User: The target is the polyketide cyclase / dehydrase and lipid transport protein from Actinomycetota.

Target sequence: MREISVSTTIDAPPALVWQVLTDTSAYGAWNPFMPVLAGELREGRRLEVRIVPPGSRGMTFRPTVTAAEEARELAWLGRLGLPGLFDGTHSFTLTPRTDGGTELTQREVFRGLLVPLGASMLRRTEAGFAAMNEALKHRAEGLAGRDGRVDATR

Starting minibinder sequence: MLGKLSLKDLGEDALDLLLSKIKDDEARNFIIFFFDFYRESEENGTEDYDKLHKLAGVFVKYFDKKTDDDKDPAKYFARALYRLVERLRRR

The predicted pose of the binder on its target:
């Protein structure tokens, strides 16, 4: 079993972070790591997910949603090939901060017979998580800035 | 084409051509995973043909279960790759 976990502090409330995370049709415009996330974000539904780690050609998976709790958690289970070969539980956890912001944790737990052979891919995937978290942070903080600047003349 | 391949002869363009002929995402992902593992090993001088043989074997077993069509491009490639790696391993 191997684990990747990247946490990022975002100066936006969890609801706004969730809005960015779940506005999946916009992913191609901002997300450097996960250009495609398509399908219904509801437990039991199958998604299409394309992941392009830095320095890699990228892969397309069809995982099953395991959690979709508004402003708290989005998670899915994917696999390479048969169950038990290379399984990944991918999750996004939003934890409210006392200052009104959010800690976003993107995590994946890898299990299976092929995991020991994937060290290079896991390192590149970790870099991808970091890049995605920073891009998500930038977009969510932009939205929070607009929300905080409501023009009284409008 | 696959019966004549050497692992050292597979450049980025050849890999792109192979992937262009394979539409199945799982097959494409296996191929990408295999060559990522091989290229890392080659660049570091740590090629492990026992591990490559194991990986190629998993690939063959997967496609044997997925389709009975022996001419399916991913299945055909998996079997050719397995035989190539087996020869290299036995040296």
């Amino acid at each position: 079993m191997r684990e990747i976990s990247v946490s990022t502090t975002i100066d936006a409330p969890p609801a706004l972070v969730w809005q960015v995370l779940t506005d999946t049709s916009a992913y191609g415009a901002w997300n450097p790591f996960m250009p495609v996330l398509a399908g219904e974000l509801r437990e039991g539904r199958r998604l299409e997910v394309r992941i392009v780690p830095p320095g890699s050609r990228g892969m397309t998976f069809r995982p099953t949603v395991t959690a979709a709790e508004e402003a708290r958690e989005l998670a899915w289970l994917g696999r390479l090939g048969l169950p038990g070969l290379f399984d990944g539980t991918h999750s996004f956890t939003l934890t409210p901060r006392t200052d009104g912001g959010t800690e976003l944790t993107q995590r994946e737990v890898f299990r299976g017979l092929l995991v020991p052979l994937g060290a290079s891919m896991l390192r590149r995937t970790e870099a991808g998580f970091a890049a995605m978290n920073e891009a998500l942070k930038h977009r969510a903080e932009g939205l929070a800035g607009r929300d905080g600047r409501v023009d009284a003349t409008r | 084409m696959l019966g004549k391949l050497s692992l050292k002869d597979l450049g980025e363009d050849a890999l792109d051509l192979l992937l262009s002929k394979i539409k199945d995402d799982e097959a494409r992902n296996f191929i990408i995973f295999f060559f990522d593992f091989y290229r890392e090993s080659e660049e570091n001088g740590t090629e492990d043909y026992d591990k490559l043989h194991k990986l190629a074997g998993v690939f063959v077993k997967y496609f044997d279960k997925k389709t009975d069509d022996d001419k399916d491009p991913a299945k055909y490639f998996a079997r050719a790759l397995y035989r190539l790696v087996e020869r290299l391993r036995r040296r």

Advisor: Every structure and binding outcome here is a computed prediction, not a measurement.

User: The first trial makes Phe30Asn, Ile32Glu and Phe37Ile in the binder's second helix. Phe30 rests on target Gly81, Ile32 on target Arg57 and Met59, and Phe37 on target Leu117. Is my colleague right that the variant binds more poorly?

Advisor: Yes, it is predicted to bind far more poorly, with no reliable pose. Shrinking two aromatic side chains and adding charge beside a methionine probably erodes hydrophobic packing.

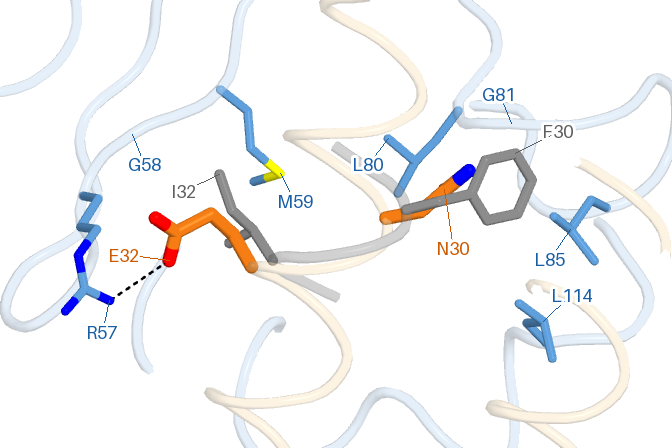
Ile32Glu and Phe30Asn near target Arg57, Met59 and Gly81, with old side chains gray, new ones orange and target residues blue. Dashes in these pictures mark polar contacts in a single prediction; the text counts only contacts that most of the models share.

User: Is the binder improved by Asn29Arg, Phe30Leu and Glu40Thr? Asn29 touches target Met59 and Leu80 and hydrogen-bonds to the backbone of target Thr60. Glu40 hydrogen-bonds to target Ser120 and forms a salt bridge with target Arg123.

Advisor: It appears not; predicted binding worsens greatly, and the placement is uncertain. Arginine may fit poorly where a compact amide meets the target backbone, and threonine cannot form the salt bridge.

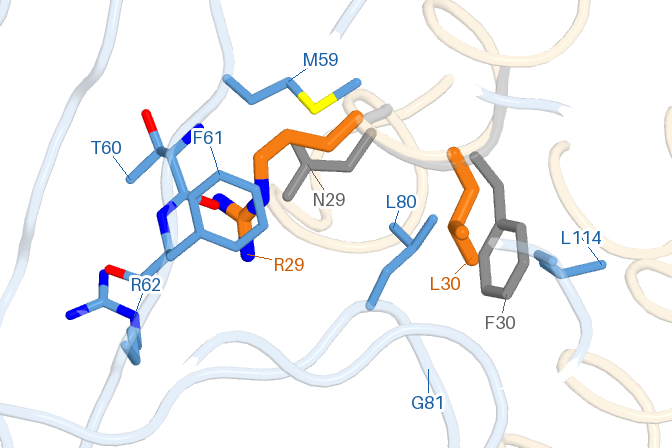
Asn29Arg and Phe30Leu, laid onto the parent's pose, near target Met59, Thr60 and Gly81.

User: Suppose someone swaps in Glu12Lys, Phe30Glu and Phe33Arg. Glu12, in the first helix, pairs with target Arg57. Phe33 nestles among target Leu80, Phe86, Leu114, Leu117 and Gly118. Is that an upgrade?

Advisor: No, a large predicted downgrade, without a dependable pose. Burying arginine in that oily patch is likely costly, and lysine may repel target Arg57.

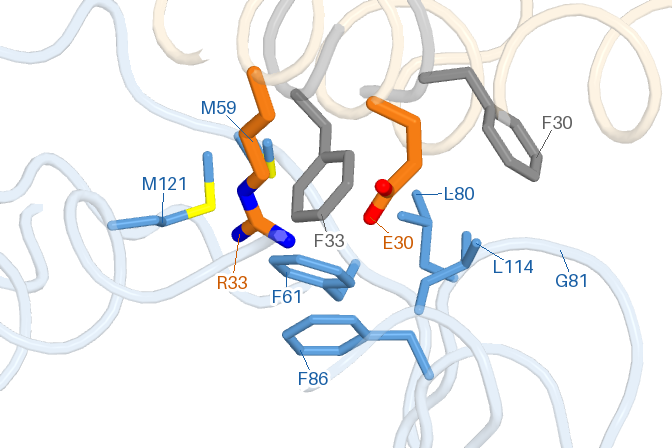
Phe33Arg and Phe30Glu, laid onto the parent's pose, near target Leu80, Phe86 and Leu114.

User: Next come Asn29Ser and Leu55Tyr. Asn29 bonds to target Thr60, and Leu55, in the third helix, lies against target Leu114 and Leu117. What is the binding consequence?

Advisor: Decline, and a steep one in the prediction. No convincing complex emerges. Serine may be too short to reach the target backbone, or tyrosine too bulky for leucine's place.

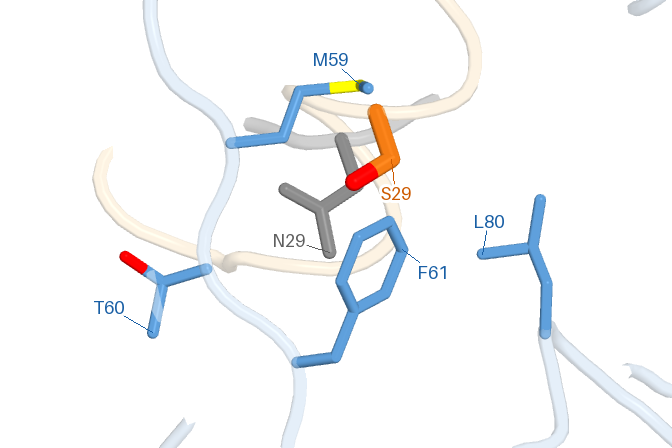
Asn29Ser beside target Met59, Thr60, Phe61 and Leu80.

User: Consider Phe37Tyr and Glu40Asp. Phe37 leans on target Leu117, while Glu40 engages target Ser120 and Arg123. Does the pair raise, lower or preserve binding?

Advisor: It raises predicted binding, and this variant becomes the parent sequence. Tyr37 still covers target Leu117. Asp40 keeps the salt bridge and touches target Ser120, though the hydrogen bond goes. Keeping the ring and the charge probably explains the tolerance, but the contacts do not explain the gain.

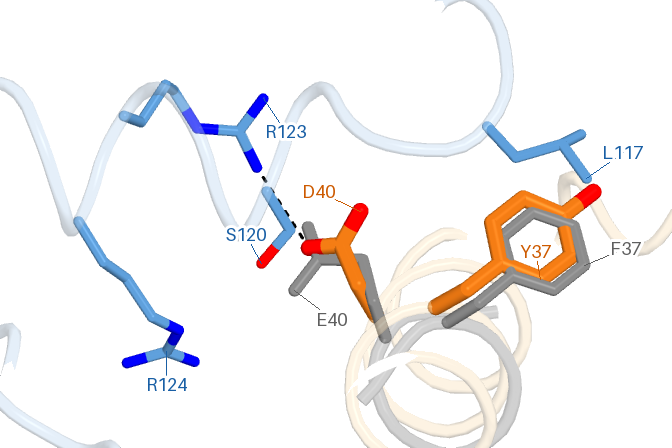
Glu40Asp and Phe37Tyr near target Leu117, Ser120 and Arg123.

User: Now take Glu12Trp, Leu19Asp, Phe30Leu and Leu55Arg. Glu12 pairs with target Arg57, which Leu19 grazes. Phe30 covers target Leu80 and Gly81, and Leu55 meets target Leu114 and Leu117. My colleague expects tighter binding. Is that so?

Advisor: No, predicted binding is much weaker, and the model cannot place the binder confidently. Giving up a salt bridge and pushing charge against two leucines are plausible causes.

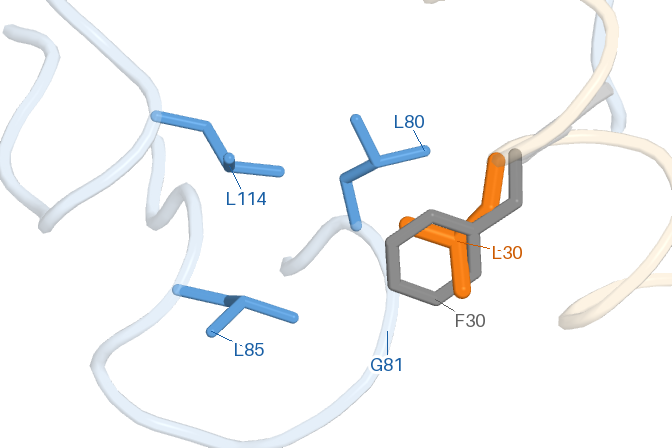
Phe30Leu near target Leu80, Gly81, Leu85 and Leu114.

User: Do Glu12Lys, Asp16Thr, Glu26Ile and Asp36Glu improve the binder? Glu12 and Asp16 both pair with target Arg57, and Glu26 brushes target Leu80 and Gly81. Asp36 hydrogen-bonds to target Ser120 and Met121 and pairs with target Arg124.

Advisor: It appears not; predicted binding worsens. Lys12 hardly reaches target Arg57, Thr16 offers it only a hydrogen bond, and Ile26 remains peripheral. Glu36 turns away from the target helix toward target Ser56 and Arg57, and binder Asp40 loses target Arg123. The lost salt bridges probably outweigh the new hydrogen bonds.

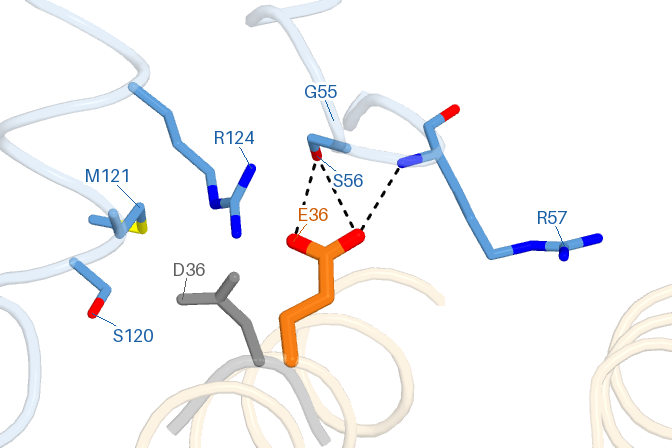
Asp36Glu among target Ser56, Arg57, Ser120, Met121 and Arg124.

User: Would Asn29Ile, Tyr37Met and Asp40Asn be an upgrade? The old residues hold target Thr60, Leu117 and Arg123, respectively.

Advisor: No, a major predicted downgrade, leaving no trustworthy pose. The changes remove a hydrogen-bonding amide, a ring and a negative charge, and any of those losses could matter.

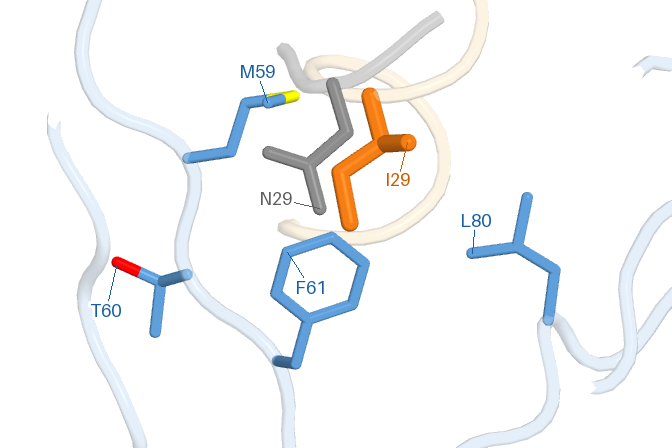
Asn29Ile beside target Met59, Thr60, Phe61 and Leu80.

User: Give me a verdict on Leu15Trp, Asn29Met and Ile32Gln. Leu15 lies along target Arg57, Asn29 bonds to target Thr60, and Ile32 touches target Met59.

Advisor: Decline. The predicted loss is large and the binding mode unresolved. Methionine cannot reproduce the amide's hydrogen bond, glutamine is a more polar partner for target Met59, and tryptophan may crowd target Arg57.

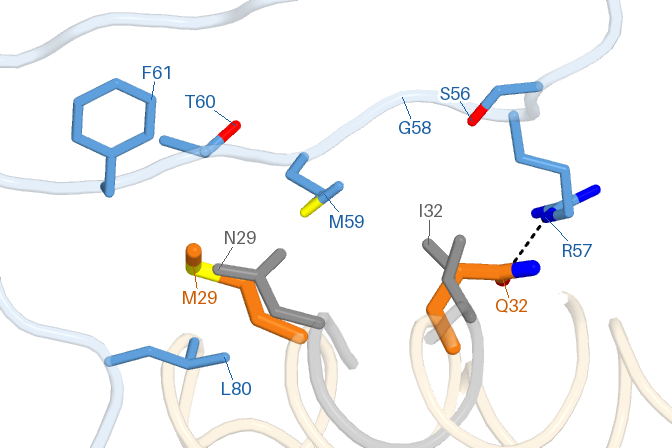
Asn29Met and Ile32Gln near target Arg57, Met59 and Thr60.

User: Consider His53Leu, Lys54Phe and Val58Ile in the third helix, plus Arg91Gln at the binder's end. Only Val58 has a steady contact, with target Leu85. Does binding rise, fall or hold?

Advisor: It rises in the prediction, so all four changes join the parent sequence. Ile58 stays on target Leu85, Phe54 lightly touches target Leu114 and Leu117, and Leu53 and Gln91 make no lasting contact. Binder Ile32 gains target Arg57, while binder Asn29 loses target Leu80. Extra hydrophobic surface facing the leucines may help, though no change is tested alone.

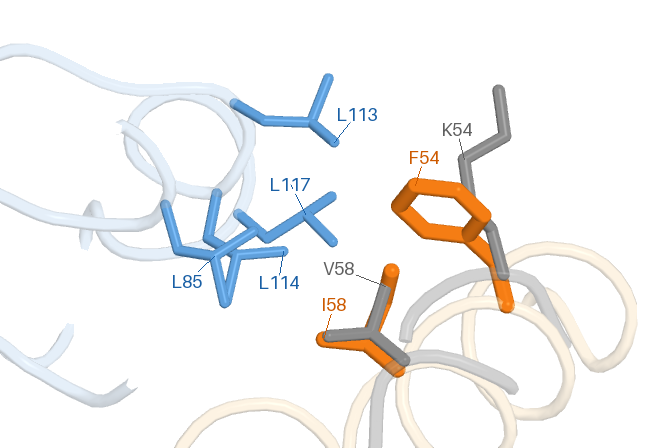
Val58Ile and Lys54Phe near target Leu85, Leu113, Leu114 and Leu117.

User: Next are Asp16Glu, Asn29Val and Phe30Leu. Asp16 pairs with target Arg57, Asn29 contacts target Met59 and Thr60, and Phe30 here only skims target Leu80 and Leu114. Does this bind more poorly, as my colleague thinks?

Advisor: Yes, far more poorly by prediction. Glu16 keeps the salt bridge, and Leu30 makes only faint contacts. Val29 packs against target Met59, Phe61 and Leu80 but has no hydrogen bond to target Thr60. Added packing may not replace that bond, although every change at position 29 so far comes with others.

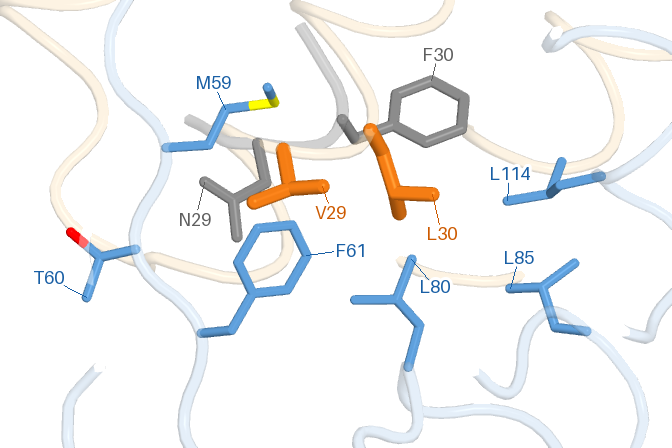
Asn29Val and Phe30Leu near target Met59, Thr60, Phe61 and Leu80.

User: Is the binder improved by Ala14Thr, Arg39Phe and Glu42Leu? Ala14 and Glu42 have no steady target contact, and Arg39 sits close to target Arg57.

Advisor: It appears so; predicted binding improves, and this is the new parent sequence. None of the new side chains touches the target consistently. Binder Leu19 now packs against target Arg57, while binder Ile32 loses that contact and binder Glu12 loses a backbone hydrogen bond there. Relief of repulsion between the two arginines is a plausible reason, but it is not isolated.

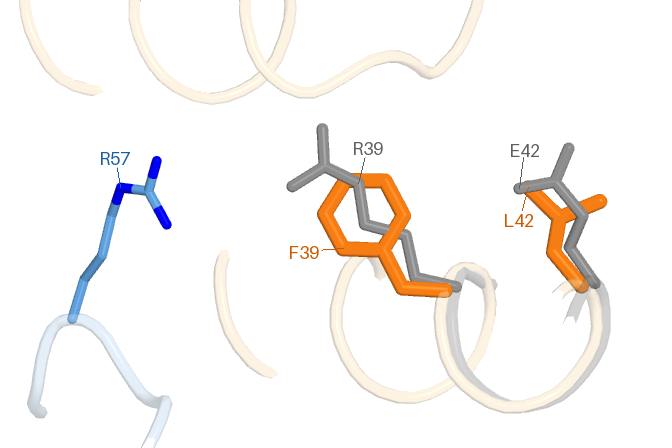
Arg39Phe and Glu42Leu with target Arg57.

User: Suppose we swap in Phe30Thr and Ile32Ser. Phe30 sits on target Leu80 and Gly81, and Ile32 on target Met59. Is that an upgrade?

Advisor: No, a severe predicted downgrade. Both new residues only graze the target. Binder Glu26 gains a salt bridge to target Arg79, but binder Glu12 loses its own to target Arg57. Small polar side chains probably leave the hydrophobic surface poorly covered.

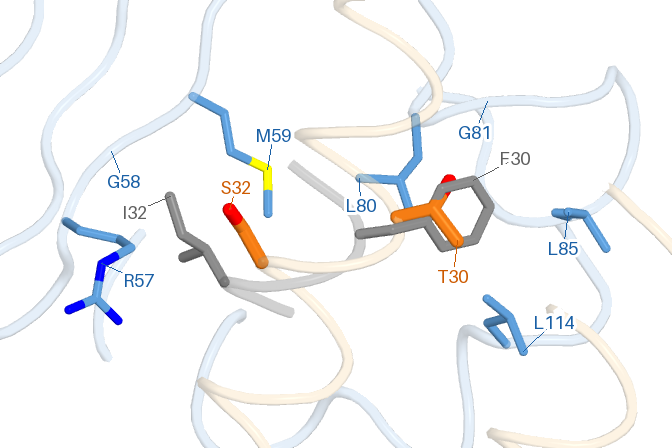
Ile32Ser and Phe30Thr near target Met59, Leu80 and Gly81.

User: What is the effect of Ile32Val and Tyr62Asn? Ile32 meets target Met59, and Tyr62 lies on target Gly81 and Leu82.

Advisor: None. Predicted binding is about the same, so the parent sequence stays. Val32 still reaches target Met59, suggesting a smaller hydrophobic residue suffices. Asn62 hydrogen-bonds to the backbone of target Leu82, perhaps offsetting the lost ring.

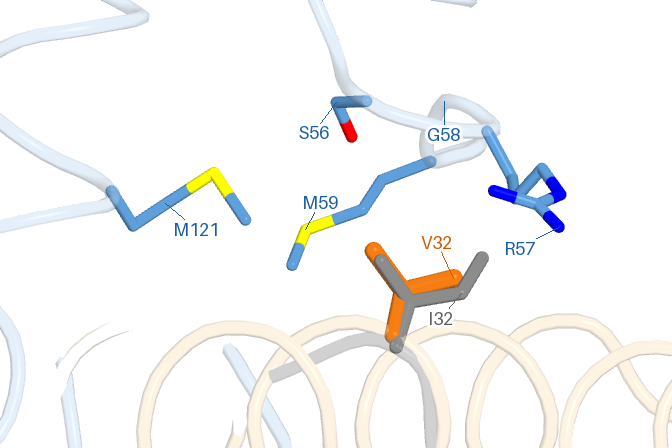
Ile32Val near target Arg57, Gly58 and Met59.

User: Consider Leu18Met in the first helix and Glu47Ile in a loop, where neither old residue steadily touches the target. Do they raise, lower or preserve binding?

Advisor: They preserve predicted binding and are not carried forward. Neither new residue engages the target, which likely explains the lack of effect.

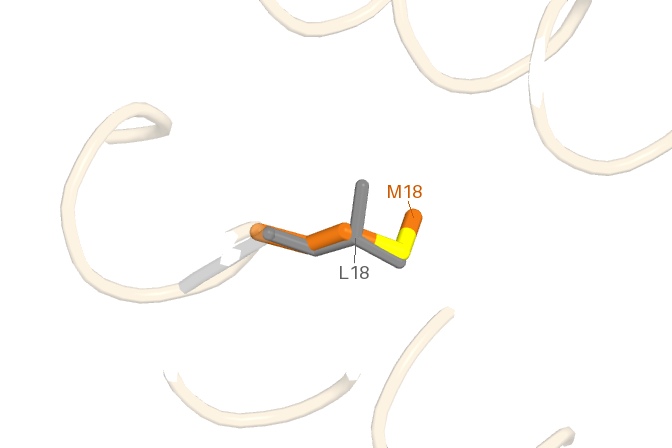
Leu18Met, with no target residue near enough to draw.

User: Take Asp25Glu and Lys51Thr. Asp25 touches target Thr60 and pairs with target Arg62, while Lys51 rests on target Leu117. Is my colleague right to expect stronger binding?

Advisor: No, predicted binding is weaker. Both positions keep their contacts, but the longer Glu25 also approaches target Glu48. Repulsion between those acids may be responsible, though the shorter Thr51 could contribute.

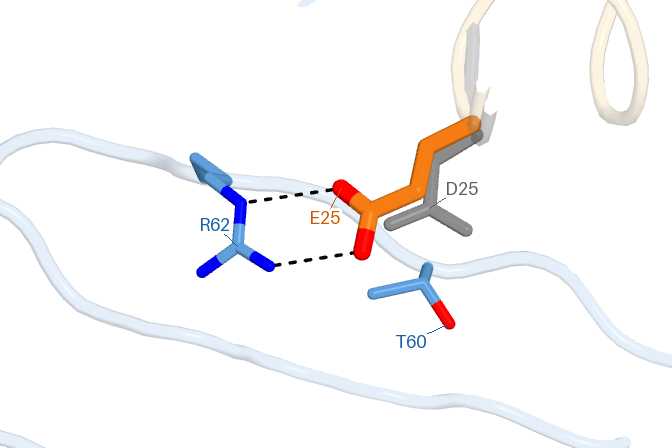
Asp25Glu beside target Thr60 and Arg62.

User: Which design is best overall, and what does this target want?

Advisor: The parent sequence from the twelfth trial is best, with a confidently modelled interface and far better predicted binding than the start. It carries Phe37Tyr and Glu40Asp; His53Leu, Lys54Phe, Val58Ile and Arg91Gln; and Ala14Thr, Arg39Phe and Glu42Leu.

Final sequence: MLGKLSLKDLGEDTLDLLLSKIKDDEARNFIIFFFDYYFDSLENGTEDYDKLLFLAGIFVKYFDKKTDDDKDPAKYFARALYRLVERLRRQ

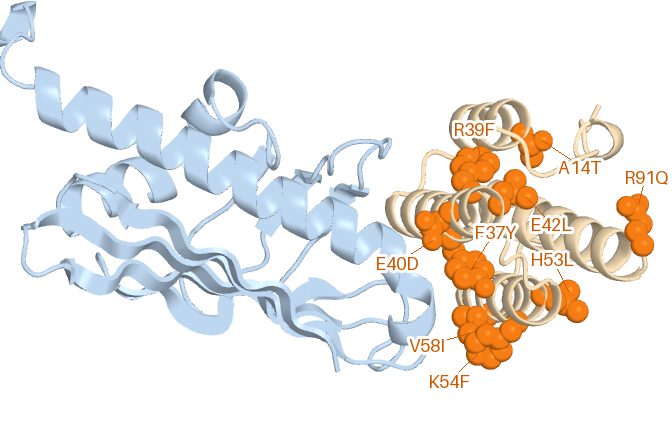
The whole final complex, with the target pale blue, the binder pale orange and side chains that differ from the start as orange spheres.

The predictions favor a hydrophobic center, with binder Phe33 among target Leu80, Phe86, Leu114 and Leu117. Around it, they favor phenylalanine at binder position 30, isoleucine or valine at 32 against target Met59, and an aromatic ring at 37 over target Leu117. Binder Phe54, Leu55 and Ile58 extend this cover across target Leu113, Leu114, Leu117 and Leu85, while position 62 tolerates tyrosine or asparagine.

For polar contacts, they favor binder Asn29 bonded to the backbone of target Thr60, and acids facing the target's arginines: binder Glu12 and Asp16 for Arg57, Asp25 for Arg62, and Asp36 for Arg124. Binder Asp40 rests on target Ser120, though its salt bridge to target Arg123 is absent from the final model.

They disfavor replacing binder Asn29 or Phe30, putting charged or small polar residues in the hydrophobic center, placing positive charge near target Arg57, and lengthening the acids at binder positions 25 and 36. Since every trial combines changes, each preference for a single position remains an inference.